Substitutions in a minibinder against Immunity protein 70

The starting design is a helical minibinder of 67 residues that lays its second helix across a surface, made mostly of loops, on Immunity protein 70 of a polymorphic toxin system. All structures and binding effects are predicted from computer-generated interfaces, and none is measured.

Target sequence: MAVGFKVKYYWYQVGHGDFLHSFFSTVSYHLEEHGWGSKYPHLLNELYQGKLETKNIEAALEELKDIKERLKEYSPSQVIWDIEDINKRPPWGDNISDEITDLSNYFVTSDGEDFINLLKNALEKGLKTKSEVLIDSI

Starting design: RIEEIAEAFSELFAPHLSRAAQGFQFEFAMELQESGGRSTEAAERRLEAILERFERFVRRRERRRRQ

Backbone model:
């Protein structure tokens, strides 16, 4: 079952839900000193909970910009598969392309797209069309 | 049978390793782990679907290189 972002009639495919969870686990574990959603509430407490309302899209874009910059400081080995069990590792282990240099470019969707850029495009589409951004599955 | 699908994926993946190709491998690895190594019809369909998408990705990339 694939998850993705839905904006009006546009679909932005991510892939397996565990992959999406790993992105937000990595963000919260490394970048949020005071717990889940404490620094990036629009992405972690709204979008990842299913819906980001239009009025909060600009704030979410600022959160994503900060996340991308900060993730550059972490090596691929520091990915967090599941924040609820930090001893779990990704199913692919350390078998990754040498083109992946840090956590800002680690997340690649099931269709080969850069995840952070895909999310940025979904958010921008929501802003342009004045539509909420939803997480949905197919 | 999922062993045969996994072998086919690995053979296709090895010569086409790139960041974009990695996304297909991520998805394949997650589905393979979820199957627990059991060859059910559902598991085989999901893995075959990923392999088919990757085959199309590789074919499109090869066509662009020849043009």
């Amino acid at each position: 079952m694939a998850v993705g972002f839905k904006v009006k009639y546009y679909w932005y495919q991510v892939g397996h839900g565990d992959f999406l969870h790993s992105f937000f686990s990595t963000v919260s574990y490394h970048l949020e000193e005071h717990g889940w959603g404490s620094k990036y509430p629009h992405l972690l407490n709204e979008l990842y909970q299913g819906k980001l309302e239009t009025k909060n899209i600009e704030a979410a874009l600022e959160e994503l910009k900060d996340i991308k910059e900060r993730l550059k400081e972490y090596s691929p080995s520091q990915v967090i598969w599941d924040i609820e069990d930090i001893n779990k590792r990704p199913p692919w282990g350390d078998n990754i392309s040498d083109e992946i240099t840090d956590l800002s470019n680690y997340f690649v969707t099931s269709d080969g797209e850069d995840f952070i850029n895909l999310l940025k495009n979904a958010l921008e589409k929501g802003l342009k069309t004045k539509s909420e951004v939803l997480i949905d599955s197919i | 049978r999922i062993e045969e699908i996994a072998e086919a994926f690995s053979e296709l993946f090895a010569p086409h390793l790139s960041r974009a190709a990695q996304g297909f491998q991520f998805e394949f690895a997650m589905e393979l782990q979820e199957s627990g190594g059991r060859s059910t019809e559902a598991a085989e369909r999901r893995l075959e679907a990923i392999l088919e998408r990757f085959e199309r990705f590789v074919r499109r990339r090869e066509r662009r290189r020849r043009q």

At one end of helix 2, binder R19 forms a salt bridge with target D114. Further along, binder F26, A29 and M30 cover a hydrophobic patch around target F19, W81, P91 and W92, while binder E27 and E34 hydrogen-bond to target H16. This design is the first lead, and each mutant is made from the current lead and compared with it.

The binder is altered by R19E and E34I, and its predicted grip is thereby loosened. Neither new residue can be placed reliably. Charge reversal beside target D114 and loss of a hydrogen-bonding partner for target H16 are both plausible causes. The starting design stays.

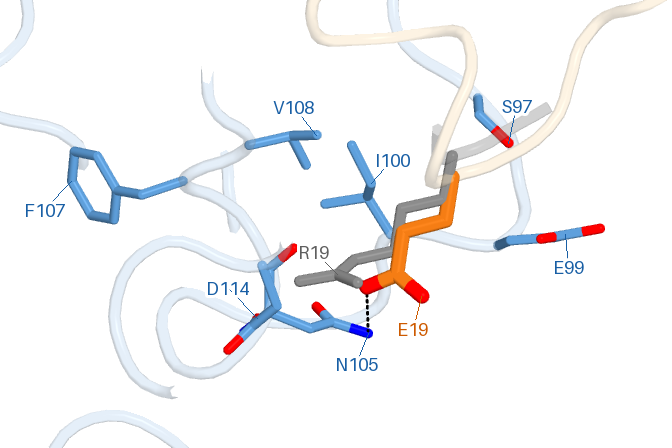
R19E near target S97, E99, I100, N105, V108 and D114, with the old side chain gray, the new one orange and target residues blue. Here and below, any dashes link polar atoms that lie close in one sampled model; the text counts only contacts that most of the models share.

Once F13W, L17R and Q33R are introduced, the design is predicted to bind more tightly and becomes the current lead. In helix 1, W13 hydrogen-bonds to target N95 and rests against I96, where phenylalanine makes no lasting contact. In the binder's loop, R17 replaces leucine's packing against target S97 with hydrogen bonds to N95, I96 and S97. Binder R33 stays against target P91 and also reaches the R89 backbone. The added hydrogen-bond donors seem to suit these loops, though their contributions cannot be separated here.

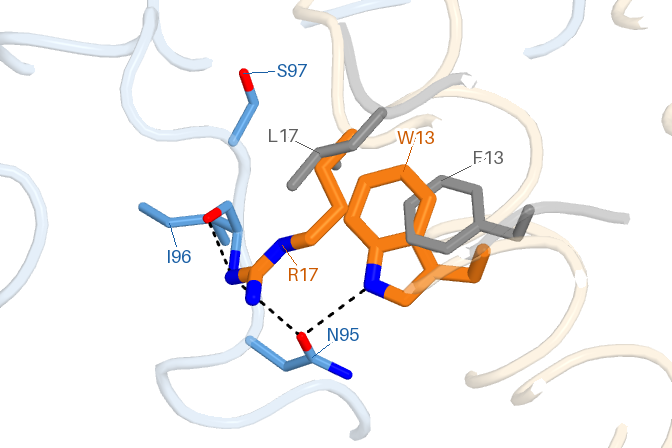
L17R and F13W beside target N95, I96 and S97.

If R17G goes ahead, the current lead is expected to remain the better binder. Glycine keeps the main-chain bond to target S97 but loses those to N95 and the I96 backbone, suggesting that the arginine side chain itself contributes.

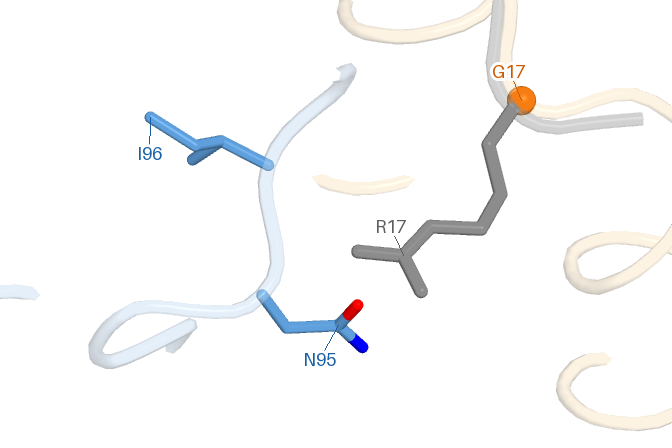
R17G beside target N95 and I96.

Where A20V is made, predicted affinity is roughly preserved. Alanine only grazes target V108 and G112, and valine only grazes G112, so the extra bulk apparently finds little to bury. The lead keeps A20.

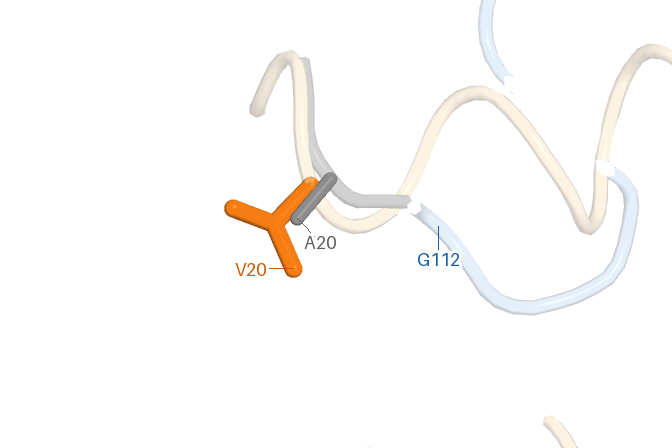
A20V beside target G112.

The substitutions A29F, M30H and R33F greatly loosen the binder's modelled grip. Histidine hydrogen-bonds to target H16 and D18 but gives up methionine's contact with F19 and W92. Binder F29 loses target P91, and binder F33 cannot bond to the target R89 backbone. A polar ring may be a poor trade in this hydrophobic patch, although any of the substitutions could contribute. None is kept.

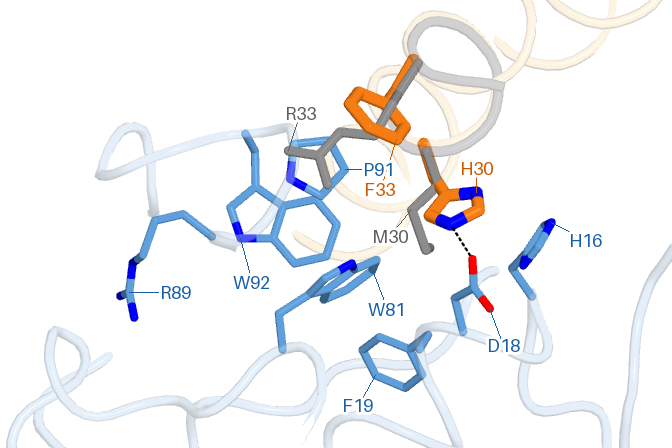
M30H and R33F among target H16, D18, F19, W81, R89, P91 and W92.

Once W13F, A29L and R33E are introduced, the mutant is predicted to bind about as well as the current lead, which stays. The bonds from binder positions 13 and 33 to target N95 and R89 disappear, and L29 touches target W92 but not P91. Elsewhere, binder A20, F24 and F26 gain contact with target G112, D111 and I96, respectively, which may offset the losses.

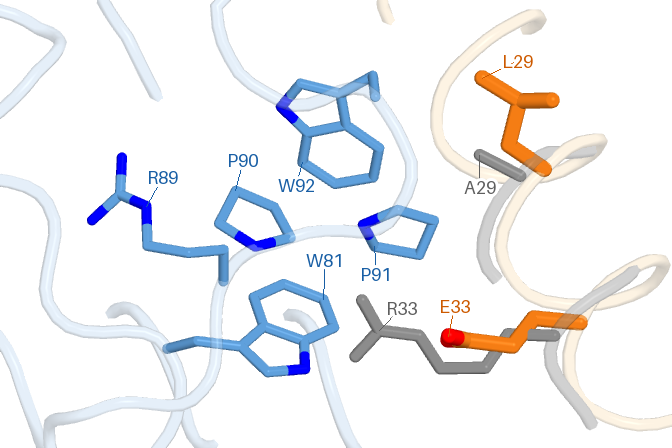
R33E and A29L near target W81, R89, P90, P91 and W92.

If A29F goes ahead alone, the current lead remains the better predicted binder. Phenylalanine meets target P91 and W92 as alanine does, while binder R33 trades its bond to target R89 for a salt bridge with D18. The ring gains no new partner and may shift its neighbours.

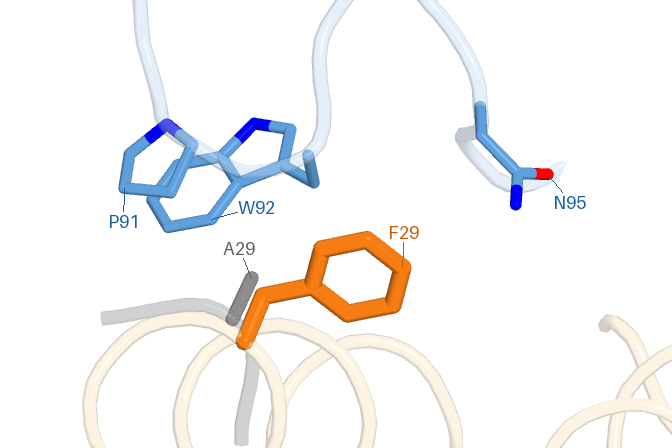
A29F near target P91, W92 and N95.

Where A29Y is made, computed affinity slips. Tyrosine also lies against target P91 and W92, so the contacts do not explain the loss. Together with the phenylalanine result, it suggests that an aromatic ring fits poorly here, and A29 is retained.

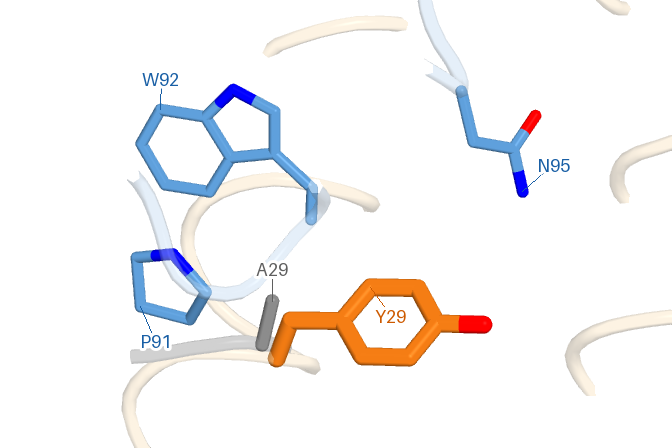
A29Y near target P91, W92 and N95.

The binder is altered by F24Y, and its predicted grip is thereby tightened. Phenylalanine merely brushes target S110, whereas tyrosine settles against D111. Binder W13 and Q22 also gain contacts with target N95, as does binder E27 with target G15. A hydroxyl-bearing ring may better suit this polar edge, although no hydrogen bond from it appears. This mutant becomes the current lead.

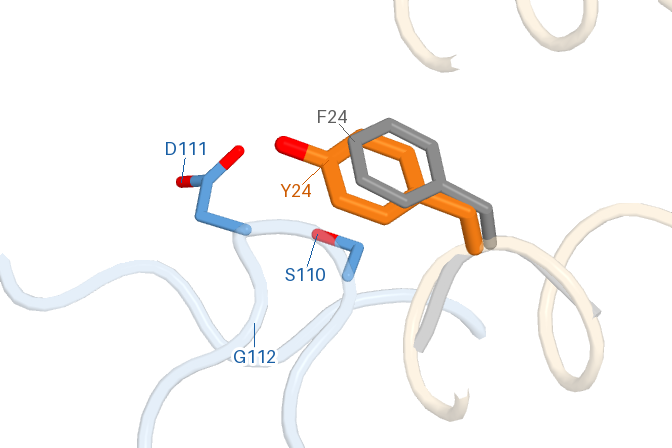
F24Y beside target S110, D111 and G112.

Once Y24H and R33E are introduced, the design becomes a weaker predicted binder and is set aside. Histidine loses tyrosine's contact with target D111, and glutamate cannot donate a hydrogen bond to the target R89 backbone. Since R33E is tolerated in an earlier combination, the loss of tyrosine may matter more, but this mutant does not isolate it.

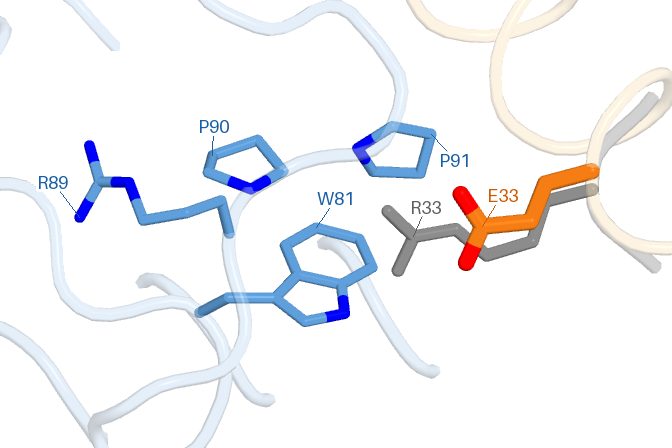
R33E near target W81, R89, P90 and P91.

If P15R and E41A go ahead, the current lead is predicted to be outperformed, so both are carried forward. Neither position, in binder helices 1 and 3 respectively, touches the target steadily before or after. The only new contact is between binder W13 and target S97. The benefit is presumably indirect, perhaps because removing proline lets helix 1 settle differently, though either substitution could be responsible.

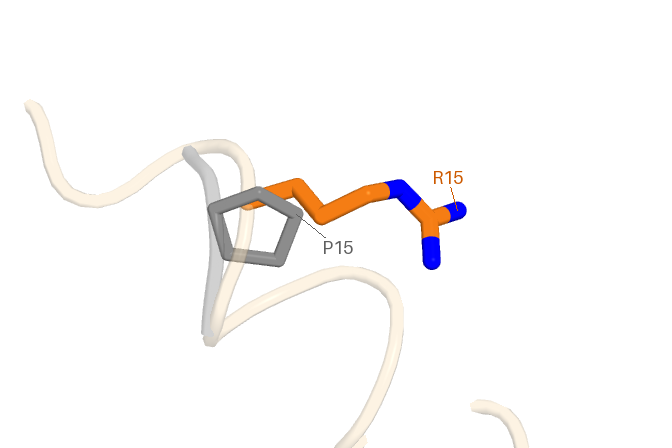
P15R, with no target residue close enough to be drawn.

Where R19L, A20Y and M30H are made, predicted affinity falls sharply, and the lead stands. Leucine retains the main-chain bonds to target S97 and E99 but loses the D114 salt bridge and the bond to the N105 backbone. Tyrosine scarcely reaches target G112, and histidine again leaves target F19 and W92. Binder E27 also lets go of target G15 and H16, so the damage appears spread along the helix.

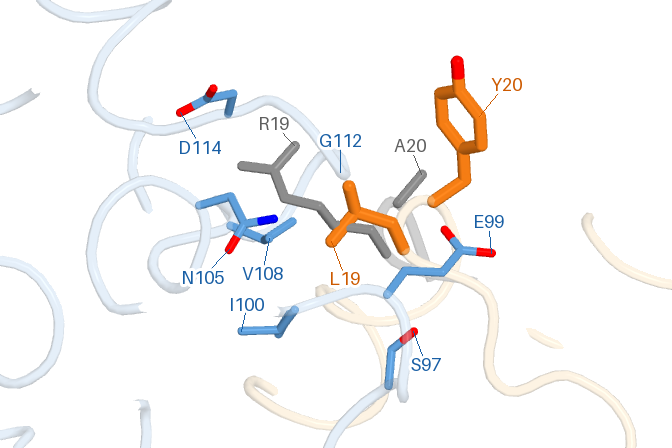
R19L and A20Y near target S97, E99, I100, N105, V108, G112 and D114.

Altering the binder by S18T and M30L greatly loosens its computed grip, and neither is kept. In the binder's loop, threonine, like serine, only skims target S97 and E99. Leucine holds on to target H16, W81, P91 and W92 but loses D18 and F19, and binder E27 again parts from target G15 and H16.

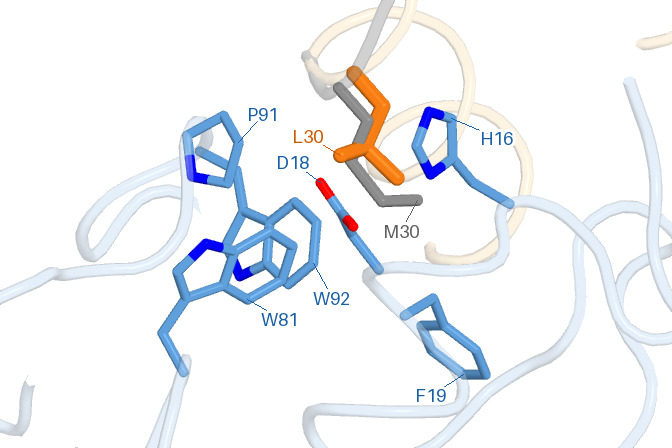
M30L among target H16, D18, F19, W81, P91 and W92.

Once M30L is introduced alone, the design becomes a far weaker predicted binder, so S18T is not needed for the preceding loss. The same contacts vanish, and a new salt bridge from binder R33 to target D18 does not compensate. Hydrophobicity alone seems insufficient: the long, flexible methionine reaches target F19, which both branched leucine and rigid histidine miss. M30 stays.

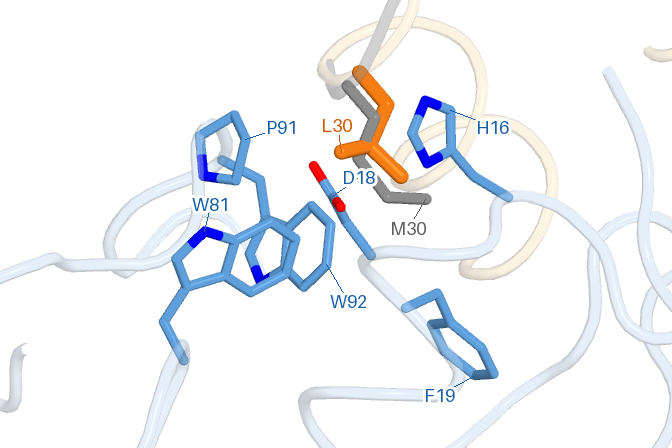
M30L with target H16, D18, F19, W81, P91 and W92 around it.

If R33Y goes ahead, the current lead is expected to remain the better binder. Tyrosine still leans on target P91 but forfeits the hydrogen bond to the R89 backbone. That bond probably helps, although the earlier neutral mutant containing R33E suggests that its loss can be offset.

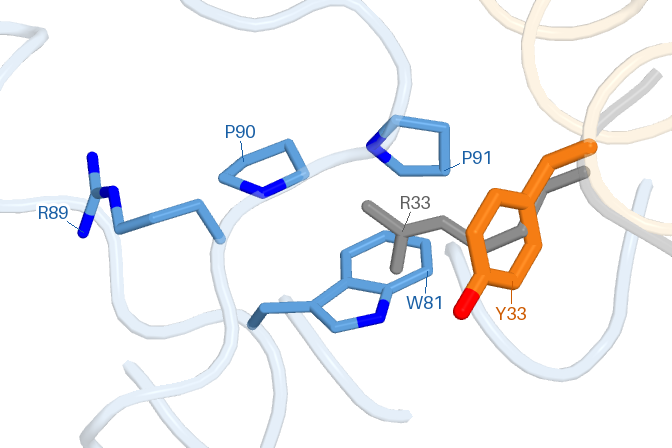
R33Y near target W81, R89, P90 and P91.

Where S18T, G23A and E34D are made, modelled affinity drops steeply, and the lead is unchanged. Binder T18 remains peripheral, and D34 still bonds to target H16. Alanine puts a methyl group against target S110, where glycine lies lightly over V108, T109 and S110. This may wedge the helix away, since binder F26 loses target Y106 and binder E27 loses target G15 and its bond to H16. G23A is not tested alone, however.

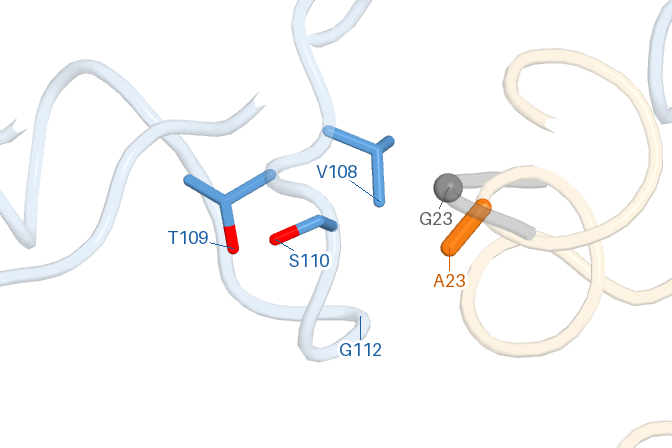
G23A beside target V108, T109, S110 and G112.

The binder is altered by F26H and E34S, and its predicted grip is much loosened. Phenylalanine spans target F19, W92, Y106 and V108, whereas the smaller, more polar histidine keeps only W92. Serine, probably too short, loses the hydrogen bond to target H16, and binder E27 also detaches from target G15 and H16. Either substitution could be costly, and neither is kept.

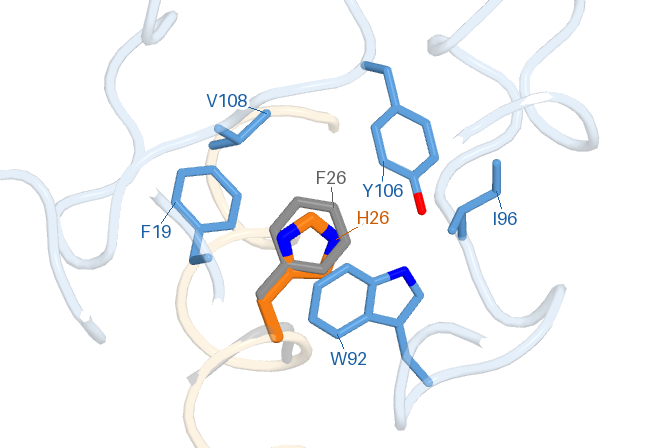
F26H among target F19, W92, I96, Y106 and V108.

Once A29Q is introduced, the mutant is predicted to bind far more weakly. Glutamine still contacts target P91 and W92, but binder Q25 now engages target W92 and N95 while binder E27 releases target G15 and H16. Fitting a longer, polar side chain against these rings may tilt the helix.

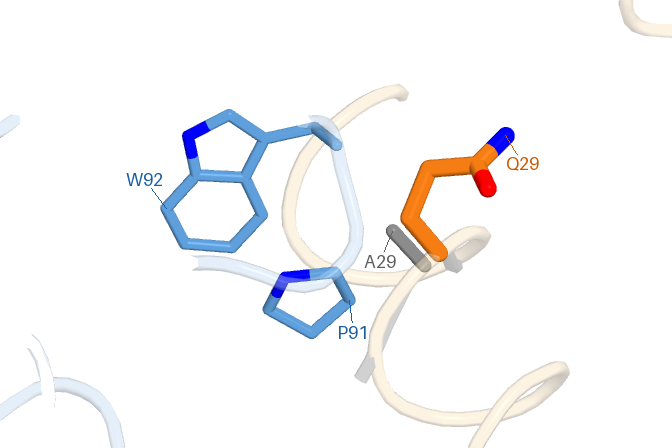
A29Q beside target P91 and W92.

The best design overall carries F13W, P15R, L17R, F24Y, Q33R and E41A. It is predicted to bind far better than the starting design, and its interface is modelled with confidence.

Final design: RIEEIAEAFSELWARHRSRAAQGYQFEFAMELRESGGRSTAAAERRLEAILERFERFVRRRERRRRQ

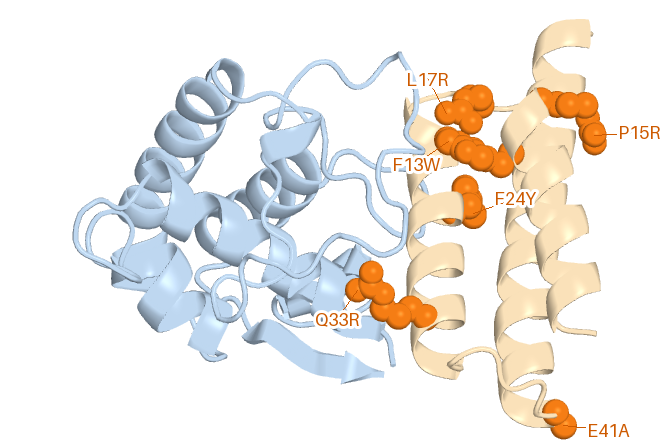
The final complex, with the target pale blue, the binder pale orange and side chains that differ from the start as orange spheres.

The predictions favor a helix with a closely fitted hydrophobic centre: methionine at binder position 30 reaching target F19, W81, P91 and W92, phenylalanine at 26 beside it, and alanine at 29. Glutamate at binder position 27 should stay against target G15 and H16, since its withdrawal accompanies most of the large losses.

Around this centre, they favor arginine at binder position 17 for the target loop from N95 to S97, tyrosine at 24 against target D111, and arginine at 33 for the target R89 backbone. Binder W13, R19, G23 and E34, and the pair R15 and A41, are supported only by combined substitutions. Binder Q22 and R53 add hydrogen bonds to the target backbone but are untested.

The substitutions to avoid in the binder are leucine at 30, aromatic rings or glutamine at 29, glycine at 17 and tyrosine at 33. With less certainty, the predictions also disfavor histidine at 24, 26 or 30, added bulk at 23, and removing the positive charge that faces target D114.